Side-chain changes in a minibinder against pyrimidine/purine nucleoside phosphorylase

The target is bacterial pyrimidine/purine nucleoside phosphorylase: MSDKFDNVSVGKKANVFFDGKCVSHSVFFPDGSRKTVGVILPGSQLTFNVGAPELMEITSGTCDVKIAGEAAFKTYTAGTSFKVAENGSFDIHAKDEVNYVCSFG

The starting minibinder is: ESILDRYDRALRELNEFRRRAKAAGEPPSAWSDYDQIMEYFQGALSQRIKDLRDRGLSEEEIERALRRDREFRRFLDELDREVARLRRLQ

In silico complex, binder last:
């Protein structure tokens, strides 16, 4: 997977969640679609509630994720991903600095 | 209707508008606007709910706390107004 997006616009104002434990920027593609590129700080234990369906791709670090409705946490590392259904939620426990790309369905 | 149900219903309605826009062939920029609107309100409202749950409050206790939370109610009222505005554009 490429470590850069080409030909995109970047939102200057960061999206800041959970008192700064998760920070992202919106990235806008020529077709008008949006992704976010972000970081979750080490040791964070966060619960995200999503609206639109999401694909979370882990680009660095290690985290444990429990998607609502699933039985248990599962470990994700760089190059792995998980999907969250419309109006779903997930718990994410960052073991170290976790970087990600979030796409919306 | 509880304040939590009202919040959840508003988010579901925004998602319905998004689905209709996508199904109607509107460009990705149109449906990504709904995503940003949802993120704004979730950022303002969901953090407060999580803070209460982390303190071990029951759902009933959370409901009572949110009904007394002027800032939470103001954002929820704003969300309702935004949903009503978007509904008229459908």
């Amino acid at each position: 997977m490429s470590d850069k997006f080409d030909n995109v616009s970047v939102g200057k104002k960061a999206n800041v969640f959970f008192d700064g434990k998760c920070v992202s920027h919106s990235v806008f593609f020529p077709d008008g679609s949006r992704k976010t590129v972000g970081v979750i700080l080490p040791g964070s234990q966060l619960t995200f509630n999503v609206g639109a369906p999401e694909l979370m791709e882990i680009t660095s670090g290690t985290c444990d994720v429990k998607i609502a409705g699933e039985a248990a946490f599962k470990t994700y590392t760089a190059g792995t991903s998980f999907k969250v259904a419309e109006n779903g939620s997930f718990d994410i426990h960052a073991k170290d600095e976790v970087n990600y790309v979030c796409s919306f369905g | 209707e509880s304040i939590l149900d009202r919040y959840d219903r508003a988010l579901r309605e925004l998602n319905e508008f998004r689905r209709r826009a996508k199904a109607a062939g509107e460009p990705p920029s149109a449906w990504s606007d709904y995503d940003q609107i949802m993120e704004y309100f979730q950022g303002a409202l969901s953090q407060r709910i999580k803070d209460l749950r982390d303190r071990g409050l029951s759902e009933e206790e959370i409901e009572r706390a949110l009904r007394r939370d002027r800032e939470f109610r103001r954002f929820l009222d704003e969300l309702d107004r935004e949903v009503a505005r978007l509904r008229r554009l459908q």

All structures and binding outcomes here come from computed models of the complex, not from measurement.

The first candidate, G43N, is predicted to bind about as well as the starting design, which remains the template, the best design so far and the one each change is made on. G43, in binder helix 2, has no steady contact with the target. Asparagine hydrogen-bonds to the backbone of target V16 and rests against target F17. Why these additions bring no gain is unclear from the contacts.

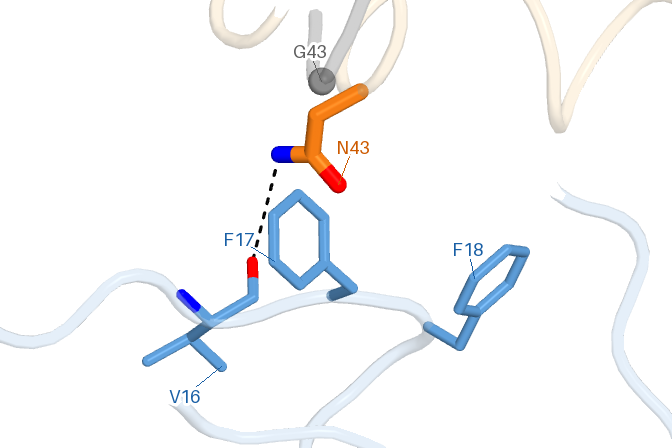
G43N beside target V16, F17 and F18, with the old side chain in gray, the new one in orange and target residues in blue. Here and below, any dashes link polar atoms that lie close in one sampled model; only those that persist from model to model count as bonds in the text.

Relative to the template, K50Q leaves the predicted association essentially unchanged. The helix 2 lysine lies against target F18 and T47, while glutamine keeps the F18 contact and hydrogen-bonds to T47. It looks like an even trade, and the lysine stays.

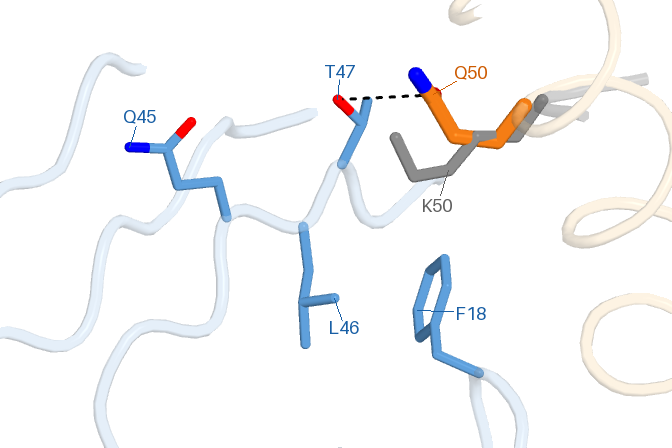
K50Q with target F18, Q45, L46 and T47.

If S32I is tested, it should come out behind the template. S32, in helix 2, only grazes target G32 and R34, yet with isoleucine the model cannot place the binder reliably. A branched, nonpolar side chain may fit poorly beside the target's polar backbone.

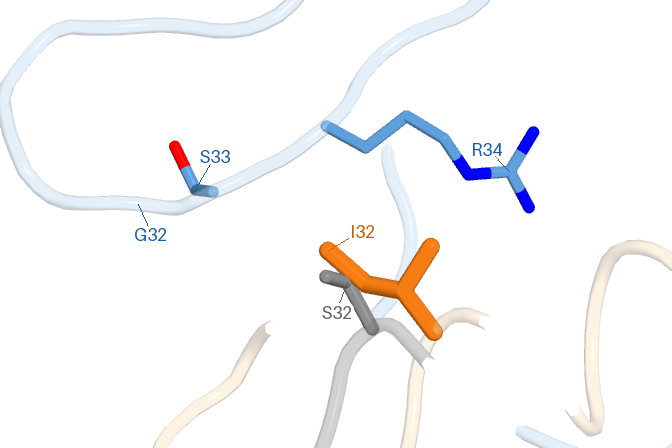
S32I with target G32, S33 and R34.

P28G yields a much looser binder in the prediction. The proline sits at the start of helix 2 against target S33, and the glycine candidate has no well-defined binding mode. Glycine removes the ring and frees the backbone, so it probably costs both a contact surface and a rigid start to the helix.

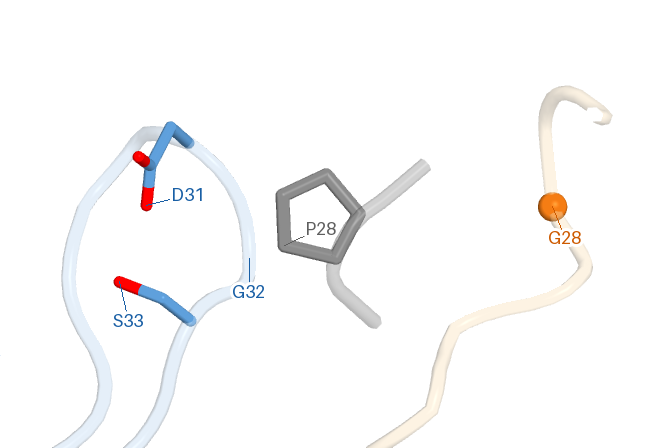
P28G laid onto the template's pose, near target D31, G32 and S33.

Compared with the template, Q36D greatly weakens the predicted association. The helix 2 glutamine lies across target F28 and R34, and with aspartate the docking becomes uncertain. An acid beside an arginine might look attractive, but aspartate is probably too short to cover the same surface, and its charge is a poor partner for a phenyl ring.

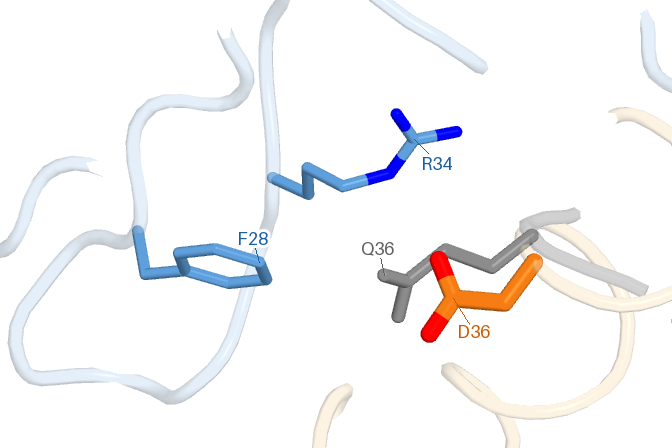
Q36D laid onto the template's pose, near target F28 and R34.

E39M is expected to fall behind the template. E39, also in helix 2, forms a salt bridge with target R34. Methionine has similar reach but no charge, and the model no longer settles on a placement, which suggests that the ion pair matters.

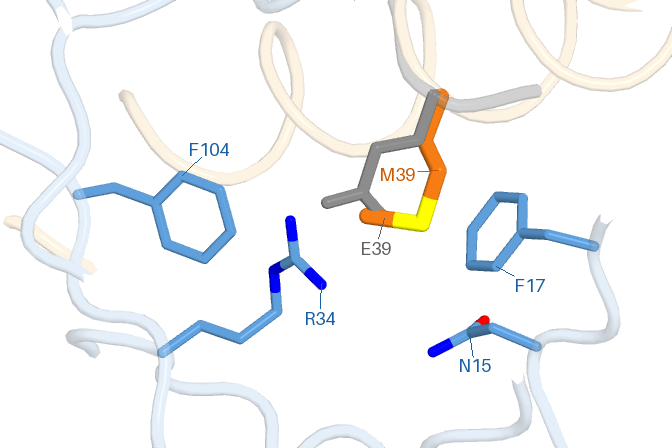
E39M laid onto the template's pose, near target N15, F17, R34 and F104.

E39K gives a binder predicted to be far looser than the template. Again there is no dependable complex to inspect. Lysine would both remove the salt bridge and face target R34 with a like charge, plausibly explaining why it fares worse than neutral methionine.

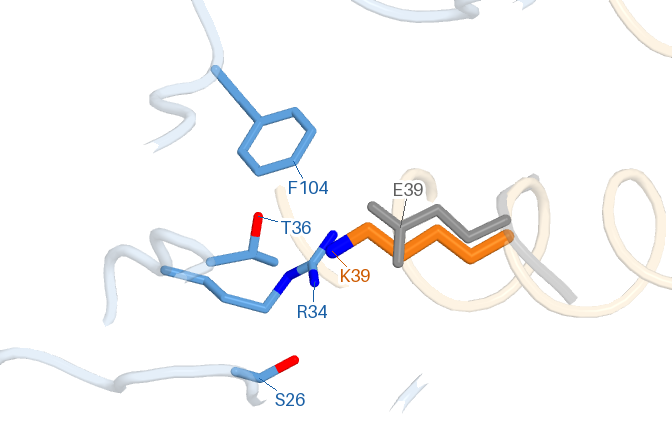
E39K laid onto the template's pose, near target S26, R34, T36 and F104.

Against the template, S29E sharply weakens the modelled association. S29, early in helix 2, sits against target G32, and their backbones share a hydrogen bond. Glutamate could in principle keep that bond, but this candidate's position is unresolved. Perhaps so close an approach cannot accommodate a long, charged side chain.

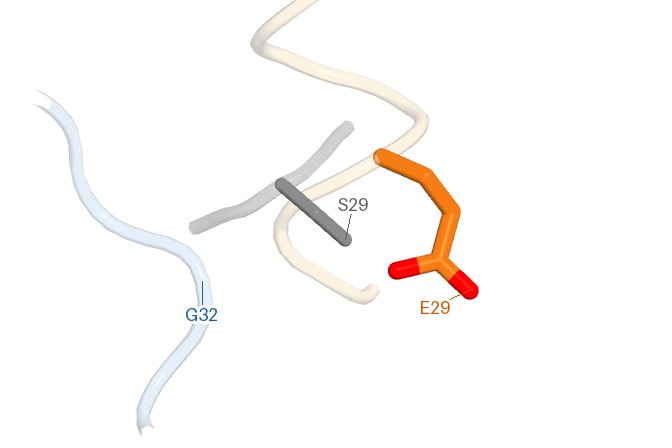
S29E laid onto the template's pose, near target G32.

In a test, N15D would be expected to trail the template. Binder N15, in helix 1, touches target G51 and E86 and hydrogen-bonds to the G51 backbone and to target N87. Aspartate leaves the binder without a trustworthy placement. Although similar in shape, it lacks the amide's hydrogen-bond donor and would bring negative charge near E86, and either could explain the loss.

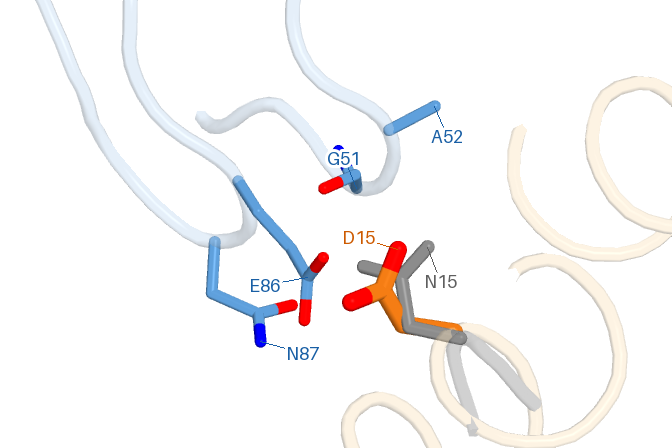
N15D laid onto the template's pose, near target G51, A52, E86 and N87.

Q36M yields a tighter predicted binder and becomes the template. Methionine contacts target F28 and R34, just as glutamine does. The likely difference is chemical, since a flexible, nonpolar chain suits the aromatic ring and the arginine's aliphatic stem without an amide to desolvate. The gain comes even though binder N15 loses its hydrogen bond to target N87.

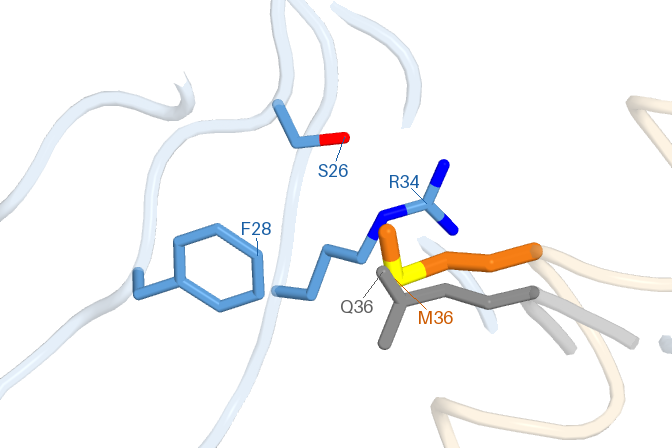
Q36M with target S26, F28 and R34.

Relative to this new template, K22Y greatly weakens the computed association. In the template, K22 reaches from helix 1 to hydrogen-bond with the backbone of G105, the target's last residue. With tyrosine, no convincing arrangement emerges. A flexible amine probably suits that chain end much better than a bulky, neutral ring.

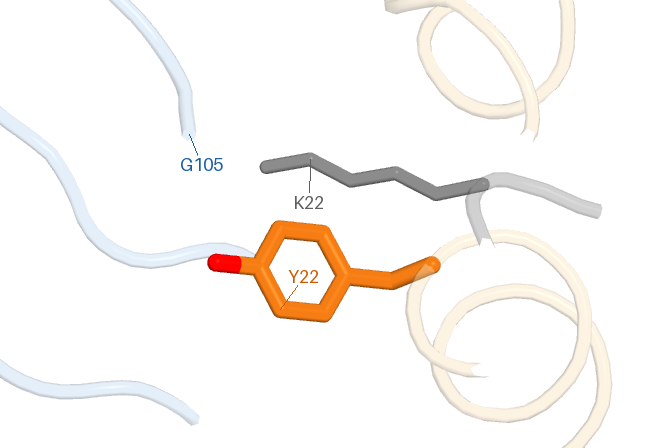
K22Y with target G105.

P28G, now on the template carrying M36, should come out far behind. The proline still rests on target S33, and replacing it again leaves the docking undefined. The methionine evidently cannot make up for whatever the proline supplies.

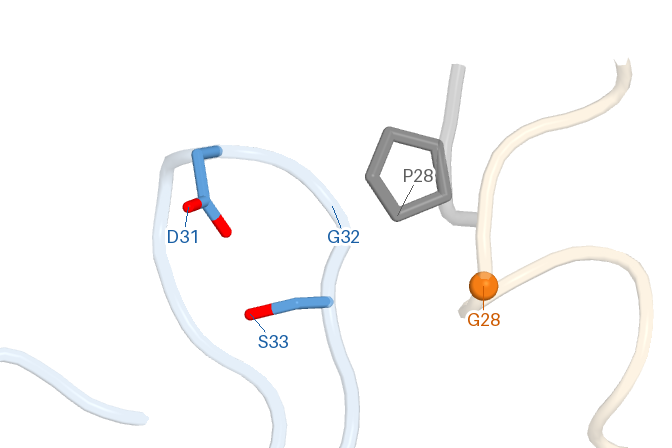
P28G with target D31, G32 and S33.

R18F produces a far looser binder in the model. R18, in helix 1, lies against target A52 and hydrogen-bonds to the backbone of target G105. The phenylalanine candidate cannot be placed with confidence. Its ring offers neither a hydrogen-bond donor nor a positive charge, so losing the link to the target's C-terminus is a likely cause.

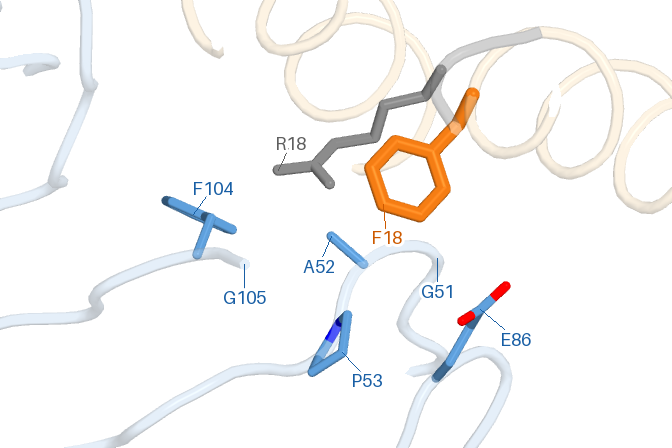
R18F with target G51, A52, P53, E86, F104 and G105.

Compared with the template, R18E also severely weakens the predicted association. The arginine's contacts with target A52 and G105 give way to an uncertain binding mode. Glutamate cannot donate the hydrogen bond and may be repelled by the terminal carboxylate.

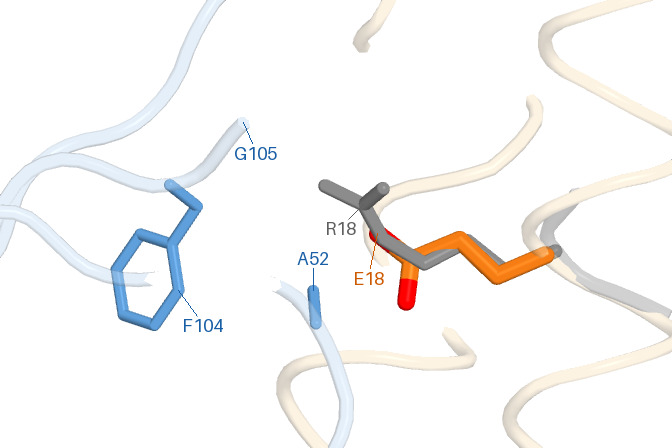
R18E laid onto the template's pose, near target A52, F104 and G105.

If S32N is tested, it is expected to come out ahead, and it joins Q36M in the template. Where serine only brushes target R34, asparagine lies against it and hydrogen-bonds to the backbone of target G32, although binder E39 loses a contact with target F104. Taken with the isoleucine result, this suggests that extra size helps here when it brings a suitably placed polar group.

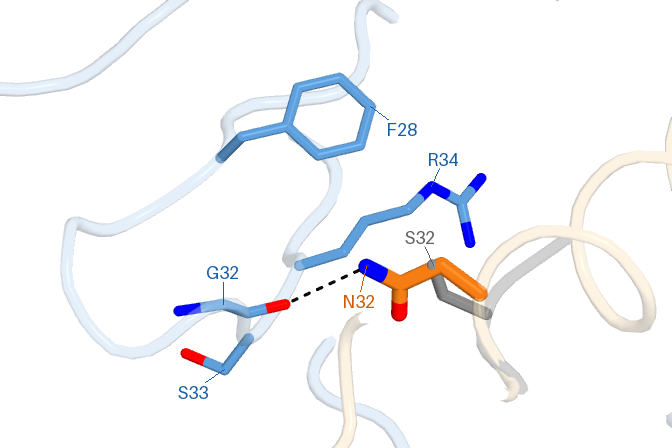
S32N with target F28, G32, S33 and R34.

M36K, applied to this template, yields a much looser predicted binder. Methionine covers target F28 and R34, whereas lysine gives no reliable complex. The side chains are similarly long and flexible, so the probable fault is the positive charge beside R34.

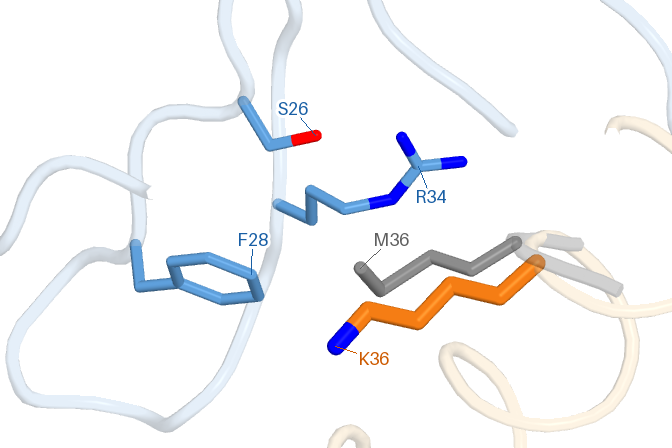
M36K with target S26, F28 and R34.

Relative to the template, M36E weakens the modelled association. Glutamate stays against target R34 but lets go of target F28. Elsewhere, binder Q42 gains a contact with target V50, and binder N15 loses a hydrogen bond to target E86. As with aspartate and lysine, a charged group seems a poor match for this partly aromatic surface.

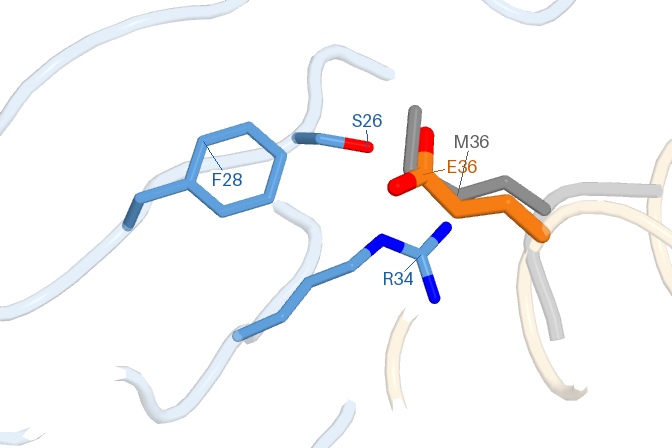
M36E with target S26, F28 and R34.

R18Y is predicted to finish behind the template. Tyrosine keeps the contact with target A52, and in place of the bond to target G105 it touches and hydrogen-bonds to target E86. The whole binder shifts. Its W31 meets G105, and its D35 forms a salt bridge with target R34 and a hydrogen bond to the A52 backbone. Meanwhile, binder N15 loses its contact with target G51 and its hydrogen bonds to E86 and the A52 backbone. The hydroxyl may permit an arrangement that phenylalanine cannot, but the new contacts apparently do not repay those lost.

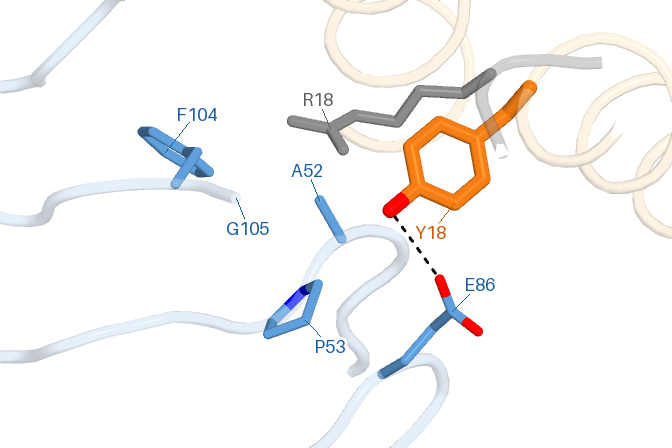
R18Y with target A52, P53, E86, F104 and G105.

K50Q, applied to the template carrying S32N+Q36M, yields a tighter predicted binder and is kept. Here the lysine touches target F18 and L46 and hydrogen-bonds to the backbone of target Q45. Glutamine retains F18 and bonds to the backbone of target T47 instead, while binder R12 gains a contact with target N87. The same change is neutral on the starting design, so the intervening changes may seat the helix in a way that better suits the amide.

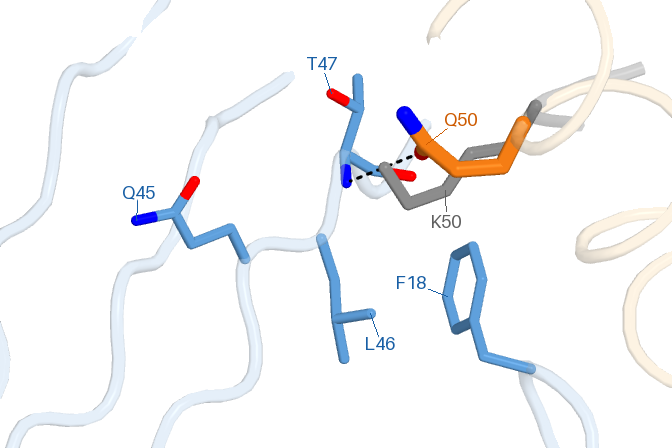
K50Q with target F18, Q45, L46 and T47.

The best design overall is S32N+Q36M+K50Q, predicted to bind far better than the start: ESILDRYDRALRELNEFRRRAKAAGEPPSAWNDYDMIMEYFQGALSQRIQDLRDRGLSEEEIERALRRDREFRRFLDELDREVARLRRLQ

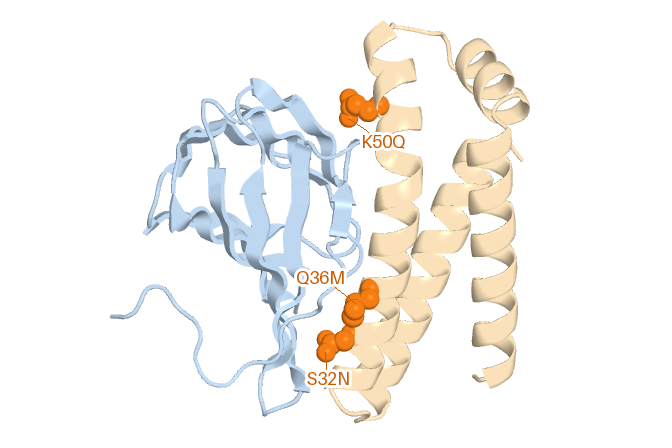
The final complex, with the target in pale blue, the binder in pale orange and the side chains changed by S32N+Q36M+K50Q as orange spheres.

The predictions favor a binder whose helix 2 meets target R34 with several kinds of chemistry: a compact amide at position 32 that also reaches the target G32 backbone, a flexible nonpolar side chain at 36 that also covers target F28, and an acid at 39 for the salt bridge. At the start of that helix they favor proline at 28, and serine over glutamate at 29. Farther along, binder Q42 bonds to the target N49 backbone, and binder S46, Q47 and Q50 gather around target F18. Of these, only position 50 is varied, and glutamine's advantage appears with S32N+Q36M in place.

On helix 1, the models favor hydrogen-bond donors and positive charge. Binder N15 engages target G51, A52, E86 and N87, binder R18 and K22 hold the target's C-terminal G105, and binder R19, which is never varied, pairs with target E86. The binder changes to avoid, by these predictions, are an acid at 15, 18 or 29, an aromatic ring at 18 or 22, glycine at 28, a branched hydrophobic residue at 32, either charge at 36, and loss or reversal of the charge at 39.